# Reshaping a minibinder against an integron protein

An arginine sits in a loop of the target, with two of the binder's phenylalanines resting against it. The rest of the site mixes aspartates, hydrophobic strand residues and exposed backbone. The target is an integron protein from Alphaproteobacteria, or possibly one domain of it, and the binder is a two-helix protein of 65 residues.

Target sequence: MFALATLAVALAGPAAQAQQARPVQVGGDGTMDACSGIGQVTGLRPGGDGFLSVRAGPDASRAEVDRLGAGTQLHLCDADGAWLGVVYADDESADCGVTSPVPGRSAYAGPCRSGWVHSRFVNIVAG

Starting binder: NPEIERLSDFIDFLYGMQQVFRHRADQEGDPEAAKIAERYEKRFLQYEAELRQLEAEEAAASANQ

Structure prediction before any mutation:
Amino acid sequence: MFALATLAVALAGPAAQAQQARPVQVGGDGTMDACSGIGQVTGLRPGGDGFLSVRAGPDASRAEVDRLGAGTQLHLCDADGAWLGVVYADDESADCGVTSPVPGRSAYAGPCRSGWVHSRFVNIVAG
Amino acid sequence: NPEIERLSDFIDFLYGMQQVFRHRADQEGDPEAAKIAERYEKRFLQYEAELRQLEAEEAAASANQ
């Protein structure tokens, strides 16, 4: 529950991003939705880890910032090589603010989580 | 020119999105990936043309000084 338990989030957020993070960019030209596709975590090995790592940048060597279970829905907002910059929440009905146009492209700063995942574990549900 | 830089960065983004989804569409026949790739391909070409026009206008303006 505690946002204070995420006090490390406030301390680690901006400073850590400046050192190791590549923020997921969202938005377009003011007429495109901030993110343009919906994906879903898939292809996780039964009996393995059972999760998809979310990375601070588009590379498996970057810090893991989250772990996602199969079926997690992802807004598809950014790309770099085989990696997708995604925005997501635990609750599919949460409004992450990325399904309508926003001015320009900028680092995601809304209420949901964001990060980089390898595209081979993303099934595209809507384009 | 900051407008040219912003447009160039946006074109790079459009190209990156197009590439990942076009690859998936071609390799797997994924129709949802194809929809996304097609959207970004169209926007990429549109904005590339705008960049060329803007660069030509800047060059002409500089030559007239």

All structures and binding changes here are computational predictions, with nothing measured in a laboratory. Each design makes one or two swaps in the parent sequence, meaning the best binder so far, and is compared with it.

## 1. G16Y and Y40L

Binder Gly16, on helix 1, grazes target Ala79. Binder Tyr40, on helix 2, lies against target Met32 and Ser36 and hydrogen-bonds to the serine. Do G16Y and Y40L reduce the predicted affinity?

Prediction: Yes, greatly. No reliable binding pose emerges, and the effects of the two swaps cannot be separated. Both are discarded.

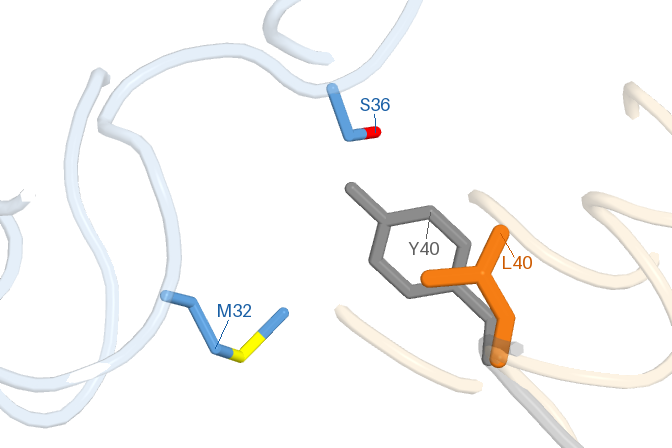
Y40L overlaid on the parent's pose near target Met32 and Ser36, with the old side chain gray, the new one orange and target residues blue. Throughout, dashed lines are the polar contacts of just the one model drawn; the text follows the consensus of the predictions, so the two can differ.

## 2. F13L and R39K

Binder Phe13, on helix 1, rests on target Arg105. Binder Arg39, on helix 2, hydrogen-bonds to the backbone of target Ser36 and Gly127. Is F13L with R39K predicted to improve on the parent sequence?

Prediction: No, it is a large step backward. The binder cannot be placed with confidence, and this design alone cannot show which swap is responsible.

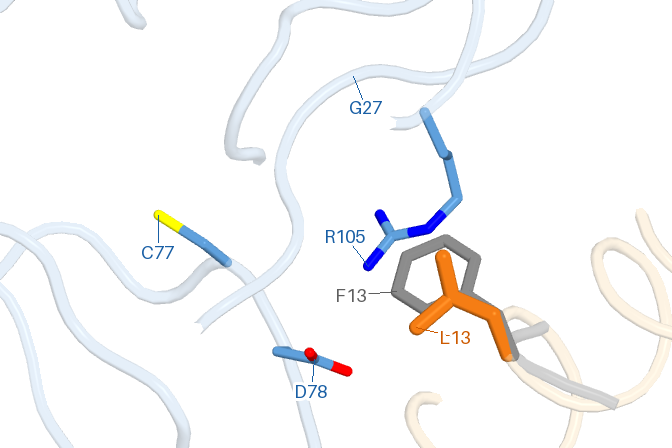
F13L overlaid on the parent's pose near target Asp78 and Arg105.

## 3. R39K

Now only binder Arg39 changes, with its backbone bonds to target Ser36 and Gly127 at stake. Would you expect R39K to loosen the binder's hold?

Prediction: No, it tightens it, and R39K joins the parent sequence. Lysine keeps only the bond to target Ser36, and binder Leu14 loses touch with target Met32, so the contacts do not explain the gain. The result does single out F13L as the damaging swap in design 2.

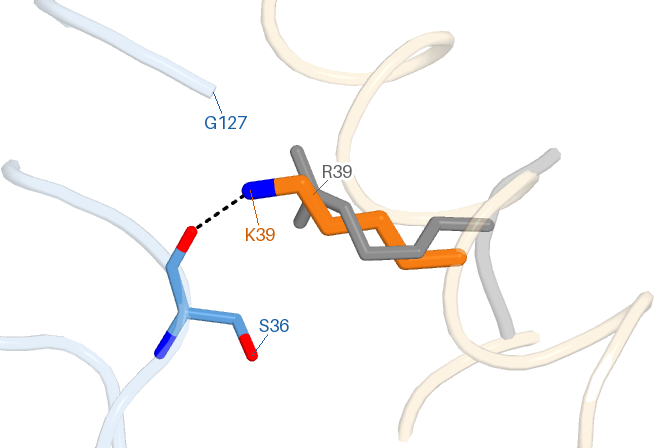
R39K beside target Ser36 and Gly127.

## 4. N64S

Binder Asn64, at the end of helix 2, has no lasting contact with the target. Would N64S make predicted binding worse or better?

Prediction: Neither. Serine also makes no lasting contact, probably because the position is too remote to matter. The swap is not kept.

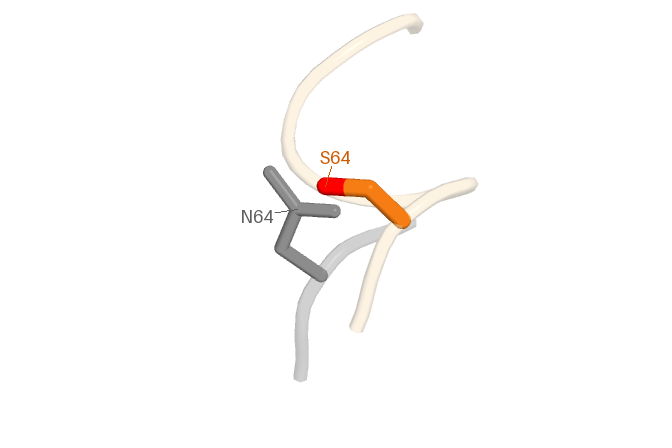
N64S, with the old binder overlaid on the new pose and no target residue close enough to draw.

## 5. R43A

Binder Arg43, on helix 2, forms a salt bridge with target Asp29, hydrogen-bonds to Thr31 and leans on Met32. Does R43A weaken or strengthen the modelled grip?

Prediction: It weakens it, so Arg43 stays. Alanine keeps none of these contacts, which suggests that this acidic target loop calls for arginine's reach and positive charge.

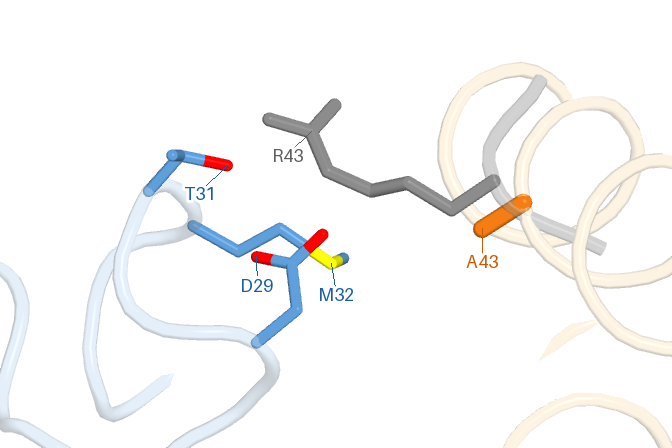
R43A beside target Asp29, Thr31 and Met32.

## 6. F10Y and F13I

On helix 1, binder Phe10 covers target Gly28, Asp29 and Arg105, while binder Phe13 meets the same arginine. How does F10Y with F13I fare against the target, compared with the parent sequence?

Prediction: It fares far worse, with no dependable pose, and is dropped. Isoleucine may fail to replace the flat ring at position 13, as leucine did, but the added hydroxyl at position 10 could also contribute.

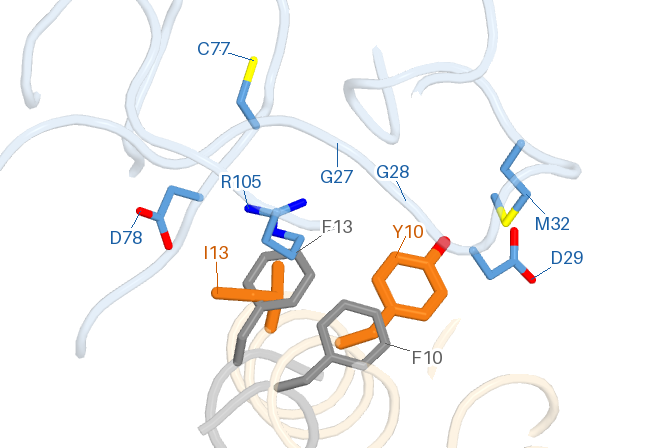
F10Y and F13I near target Gly28, Asp29, Asp78 and Arg105.

## 7. G16H and M17K

Binder Gly16 only brushes target Ala79, while its neighbour Met17 lies across target strand residues Cys77, Asp78 and Ala79. Do G16H and M17K reduce the computed affinity?

Prediction: Yes, sharply, and neither is kept. The binder finds no convincing position. Burying lysine's charge against the strand could be costly, though histidine's share in the loss is unknown.

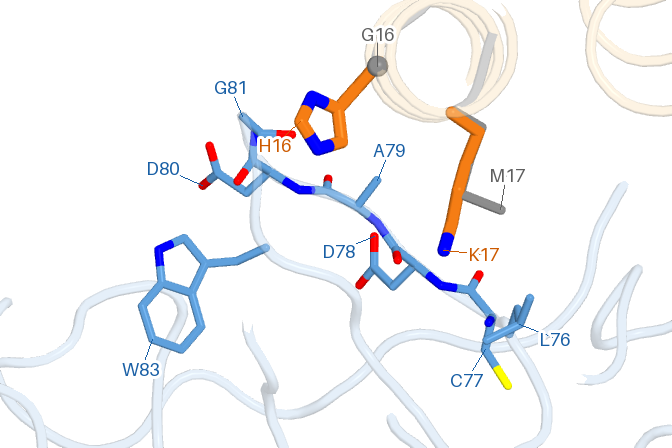
G16H and M17K overlaid on the parent's pose near target Cys77, Asp78, Ala79 and Asp80.

## 8. M17S

M17S shortens the binder side chain that spans target Cys77 to Ala79. Is this design expected to be an improvement on the parent sequence?

Prediction: No, it is a major step backward, and Met17 stays. No reliable pose remains. Small, polar serine probably cannot cover the strand as methionine's long, nonpolar chain does.

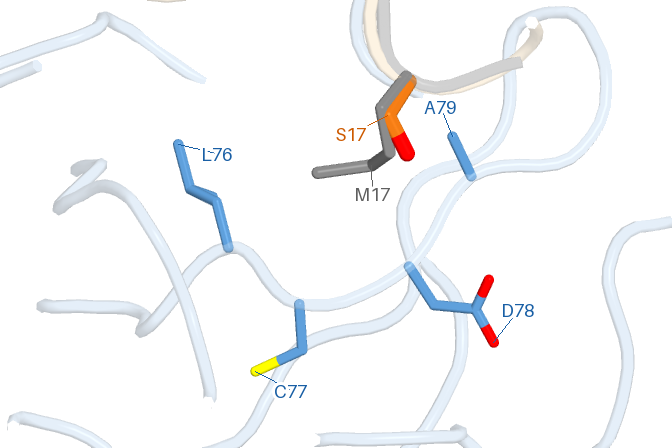
M17S overlaid on the parent's pose near target Leu76, Cys77, Asp78 and Ala79.

## 9. A33Y

Binder Ala33, on helix 2, makes only glancing contact with target Ile124. Would you expect A33Y to loosen the hold?

Prediction: Yes, it loosens it severely, and the swap is rejected. The binder no longer settles into a clear pose. A light contact need not mean spare room, and tyrosine's ring may crowd the target strand.

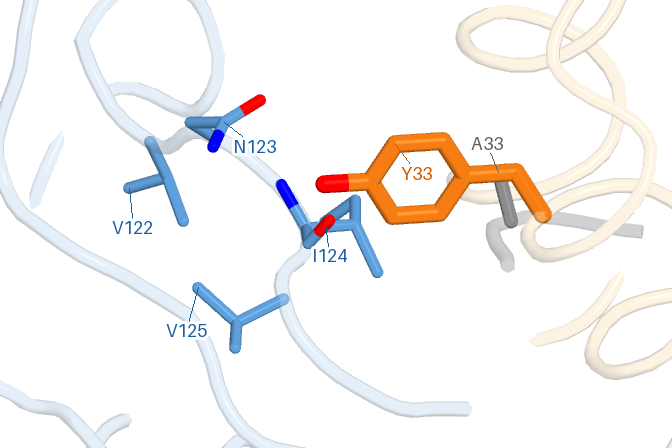
A33Y overlaid on the parent's pose near target Val122, Asn123, Ile124 and Val125.

## 10. V20F

Binder Val20, on helix 1, touches target Leu84. Hypothetically, would V20F make binding worse or better?

Prediction: Neither better nor worse, so the parent sequence stands. Phenylalanine reaches target Ala79 and Ser119 as well as Leu84, and binder Ile36 gains target Ser36. However, binder Phe21 loses target Leu84, so the gains and the loss may cancel.

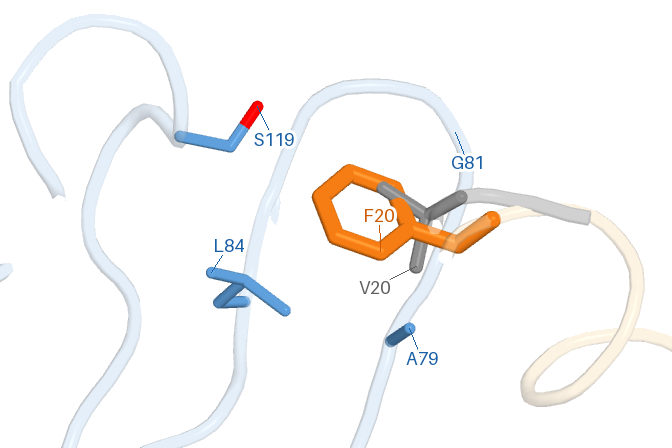
V20F beside target Ala79, Leu84 and Ser119.

## 11. F21R and Y47M

Binder Phe21, on helix 1, sits among target Leu76, Leu84 and Ile124. Binder Tyr47, on helix 2, rests on target Asp29 and hydrogen-bonds to it. Do F21R and Y47M weaken or strengthen the modelled grip?

Prediction: They weaken it greatly, leaving no trustworthy pose, and both are dropped. Arginine would bring charge into a hydrophobic patch, and methionine lacks tyrosine's hydroxyl. Either could account for the loss.

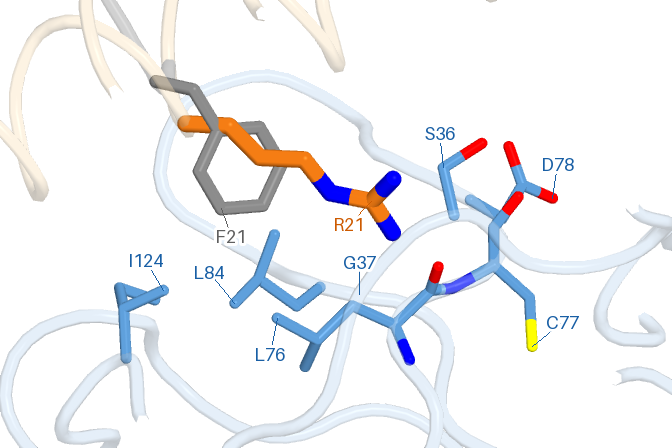
F21R overlaid on the parent's pose near target Leu76, Leu84 and Ile124.

## 12. F13Q

F13Q puts an amide in place of the binder ring resting on target Arg105. How does this design fare compared with the parent sequence?

Prediction: It fares worse, and Phe13 stays. Glutamine still touches target Arg105 and even hydrogen-bonds to it. Other contacts shift, with binder Val20 moving from target Leu84 to Ala79. An aromatic face may suit arginine's flat, charged group better than a hydrogen bond does.

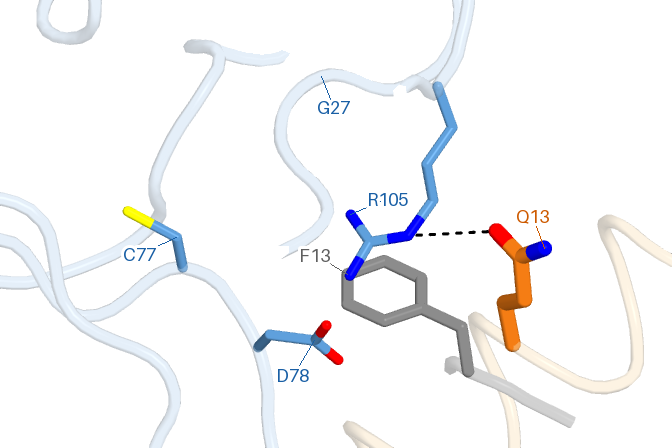
F13Q beside target Asp78 and Arg105.

## 13. M17Q

M17Q roughly preserves the length of the binder side chain lying on target Cys77, Asp78 and Ala79, but makes it polar. Does it reduce the predicted affinity?

Prediction: Yes, by a wide margin, and it is discarded. As with serine, the pose is uncertain. Length alone seems insufficient, which points to methionine's nonpolar character.

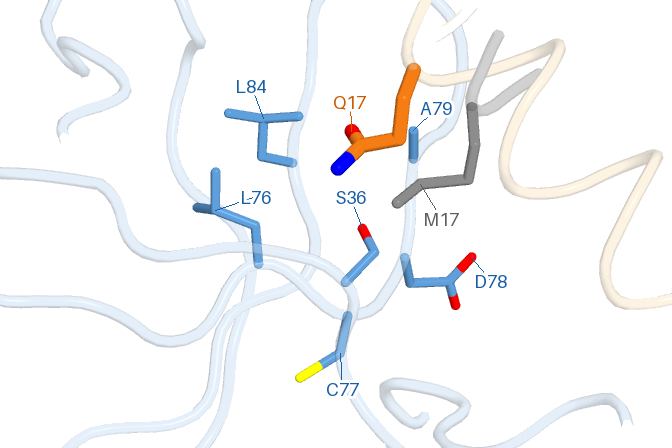
M17Q near target Leu76, Cys77, Asp78 and Ala79.

## 14. G16R

Binder Gly16 has no side chain and scarcely reaches target Ala79. Is G16R predicted to improve on the parent sequence?

Prediction: Yes, it is an improvement and is carried forward. Binder Arg16 forms a salt bridge with target Asp78, hydrogen-bonds to the backbone of Ala79 and lies against Asp80. These gains apparently outweigh the nearby positive charges of target Arg22 and Arg105, and a lost contact between binder Glu32 and target Ala126.

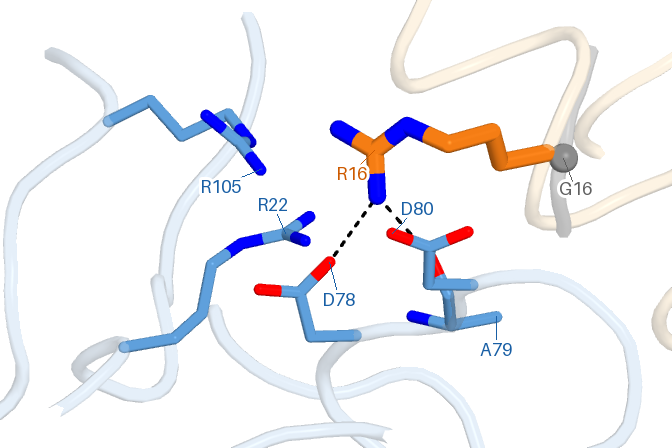
G16R among target Arg22, Asp78, Ala79, Asp80 and Arg105.

## 15. E32M

Binder Glu32, on helix 2, touches target Ile124 and hydrogen-bonds to the backbone of Gly127. Would you expect E32M to loosen the hold?

Prediction: No, the hold is about the same, and Glu32 stays. Methionine rests on target Ile124 and Ala126 without the hydrogen bond, and binder Lys35 leaves target Gly127. Nonpolar contact may roughly repay what is lost.

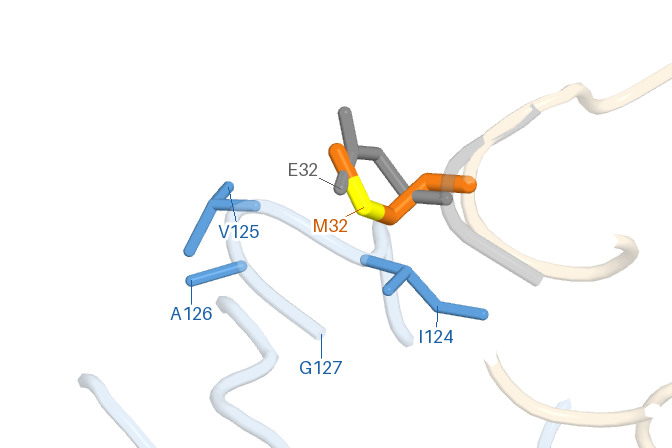
E32M beside target Ile124, Ala126 and Gly127.

## 16. V20F and Y40A

Binder Val20 touches target Leu84, while binder Tyr40 covers target Met32 and Ser36 and hydrogen-bonds to the latter. Would V20F with Y40A make predicted binding worse or better?

Prediction: Better, and both enter the parent sequence. Binder Phe20 spans target Ala79, Leu84 and Ser119, while binder Ala40 makes no stable contact. Binder Phe10, Phe13 and Glu32 gain target Met32, Asp78 and Ala126, respectively. Binder Met17 loses target Cys77, and binder Lys39 loses its bond to target Ser36.

Adding bulk on one helix and removing it from the other may let the binder seat differently. Neither swap can take sole credit: V20F was neutral in an earlier parent, and Y40A is untested alone.

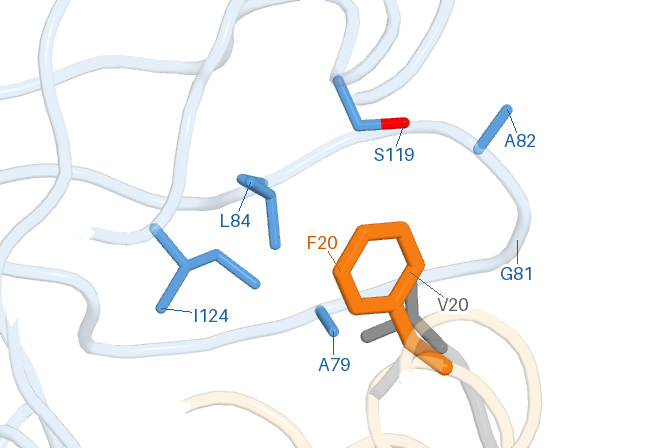
V20F near target Ala79, Leu84, Ser119 and Ile124.

## 17. R16Q

Binder Arg16 engages target Asp78, Ala79 and Asp80 while lying near two target arginines. Does removing its charge through R16Q weaken or strengthen the modelled grip?

Prediction: It weakens it greatly, so Arg16 stays. Glutamine only hydrogen-bonds to the backbone of target Gly81. Binder Phe13 loses target Asp78, and binder Met17 and Phe20 both lose target Ala79. The arginine probably anchors this stretch of helix to the strand.

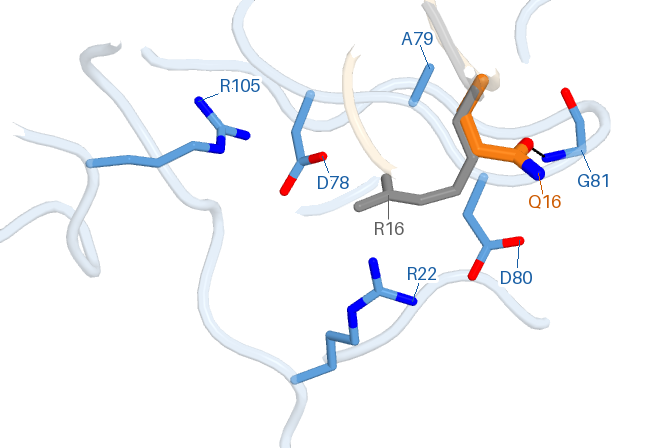
R16Q near target Asp78, Ala79, Asp80 and Gly81.

## 18. K35R

Binder Lys35, on helix 2, leans on target Gly127. How does K35R fare compared with the parent sequence?

Prediction: It fares about equally and is not adopted. Arginine makes the same contact, suggesting that either long, positive side chain serves here.

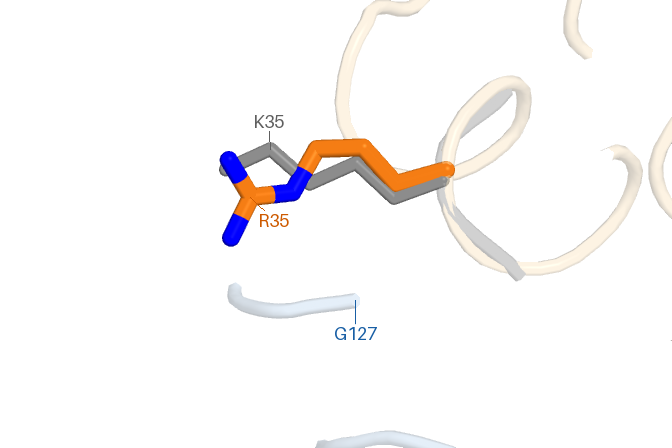
K35R beside target Gly127.

## 19. F13M

Binder Phe13 now touches both target Asp78 and Arg105. Does F13M, which substitutes a flexible nonpolar chain, reduce the computed affinity?

Prediction: Yes, steeply, and Phe13 stays. Methionine keeps target Arg105 but loses Asp78, and contacts gained by binder Arg16, Met17 and Lys39 do not compensate. Alongside the leucine and glutamine results, this suggests that the ring itself matters.

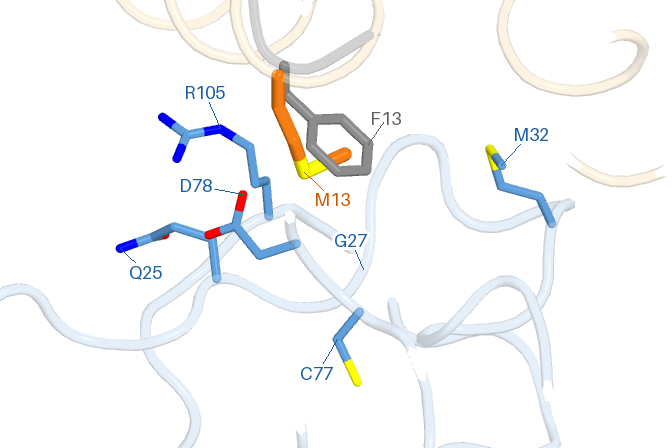
F13M near target Cys77, Asp78 and Arg105.

## What the target wants from a binder

The best sequence is design 16, which carries G16R, V20F, R39K and Y40A. It has a confidently modelled interface and is predicted to bind far better than the starting binder.

Final binder: NPEIERLSDFIDFLYRMQQFFRHRADQEGDPEAAKIAEKAEKRFLQYEAELRQLEAEEAAASANQ

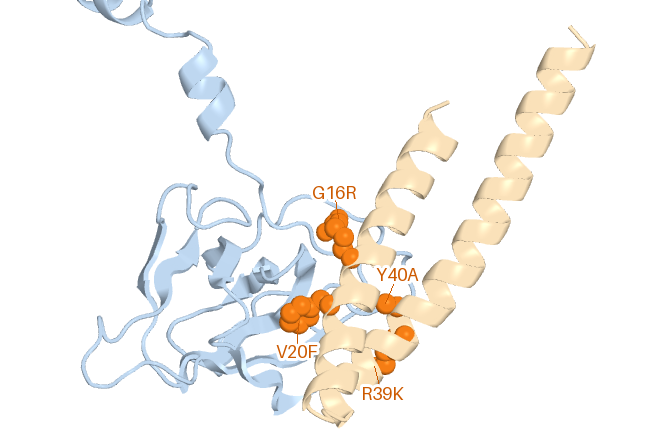
The final complex, with the target pale blue, the binder pale orange and side chains that differ from the start shown as orange spheres.

On binder helix 1, the predictions favor an aromatic ring at position 13 against target Arg105, arginine at 16 paired with target Asp78, and a long, nonpolar methionine at 17 along the strand. Binder Phe10 covers the loop around target Asp29, and binder Phe21 meets the hydrophobic patch, though each is changed only alongside another swap. Binder Arg24 bonds to the backbone of target Ser119 and Val122 but is untested.

On binder helix 2, they favor Arg43 facing target Asp29, which binder Tyr47 also contacts, and a small residue at 33. Lysine is preferred to arginine at 39 for reasons the contacts leave open, and alanine at 40 is favored together with phenylalanine at 20. Binder positions 32, 35 and 64 tolerate the swaps tried.

The predictions argue against removing the ring at binder position 13, making 17 polar, adding bulk at 33, or giving up the arginines at 16 and 43.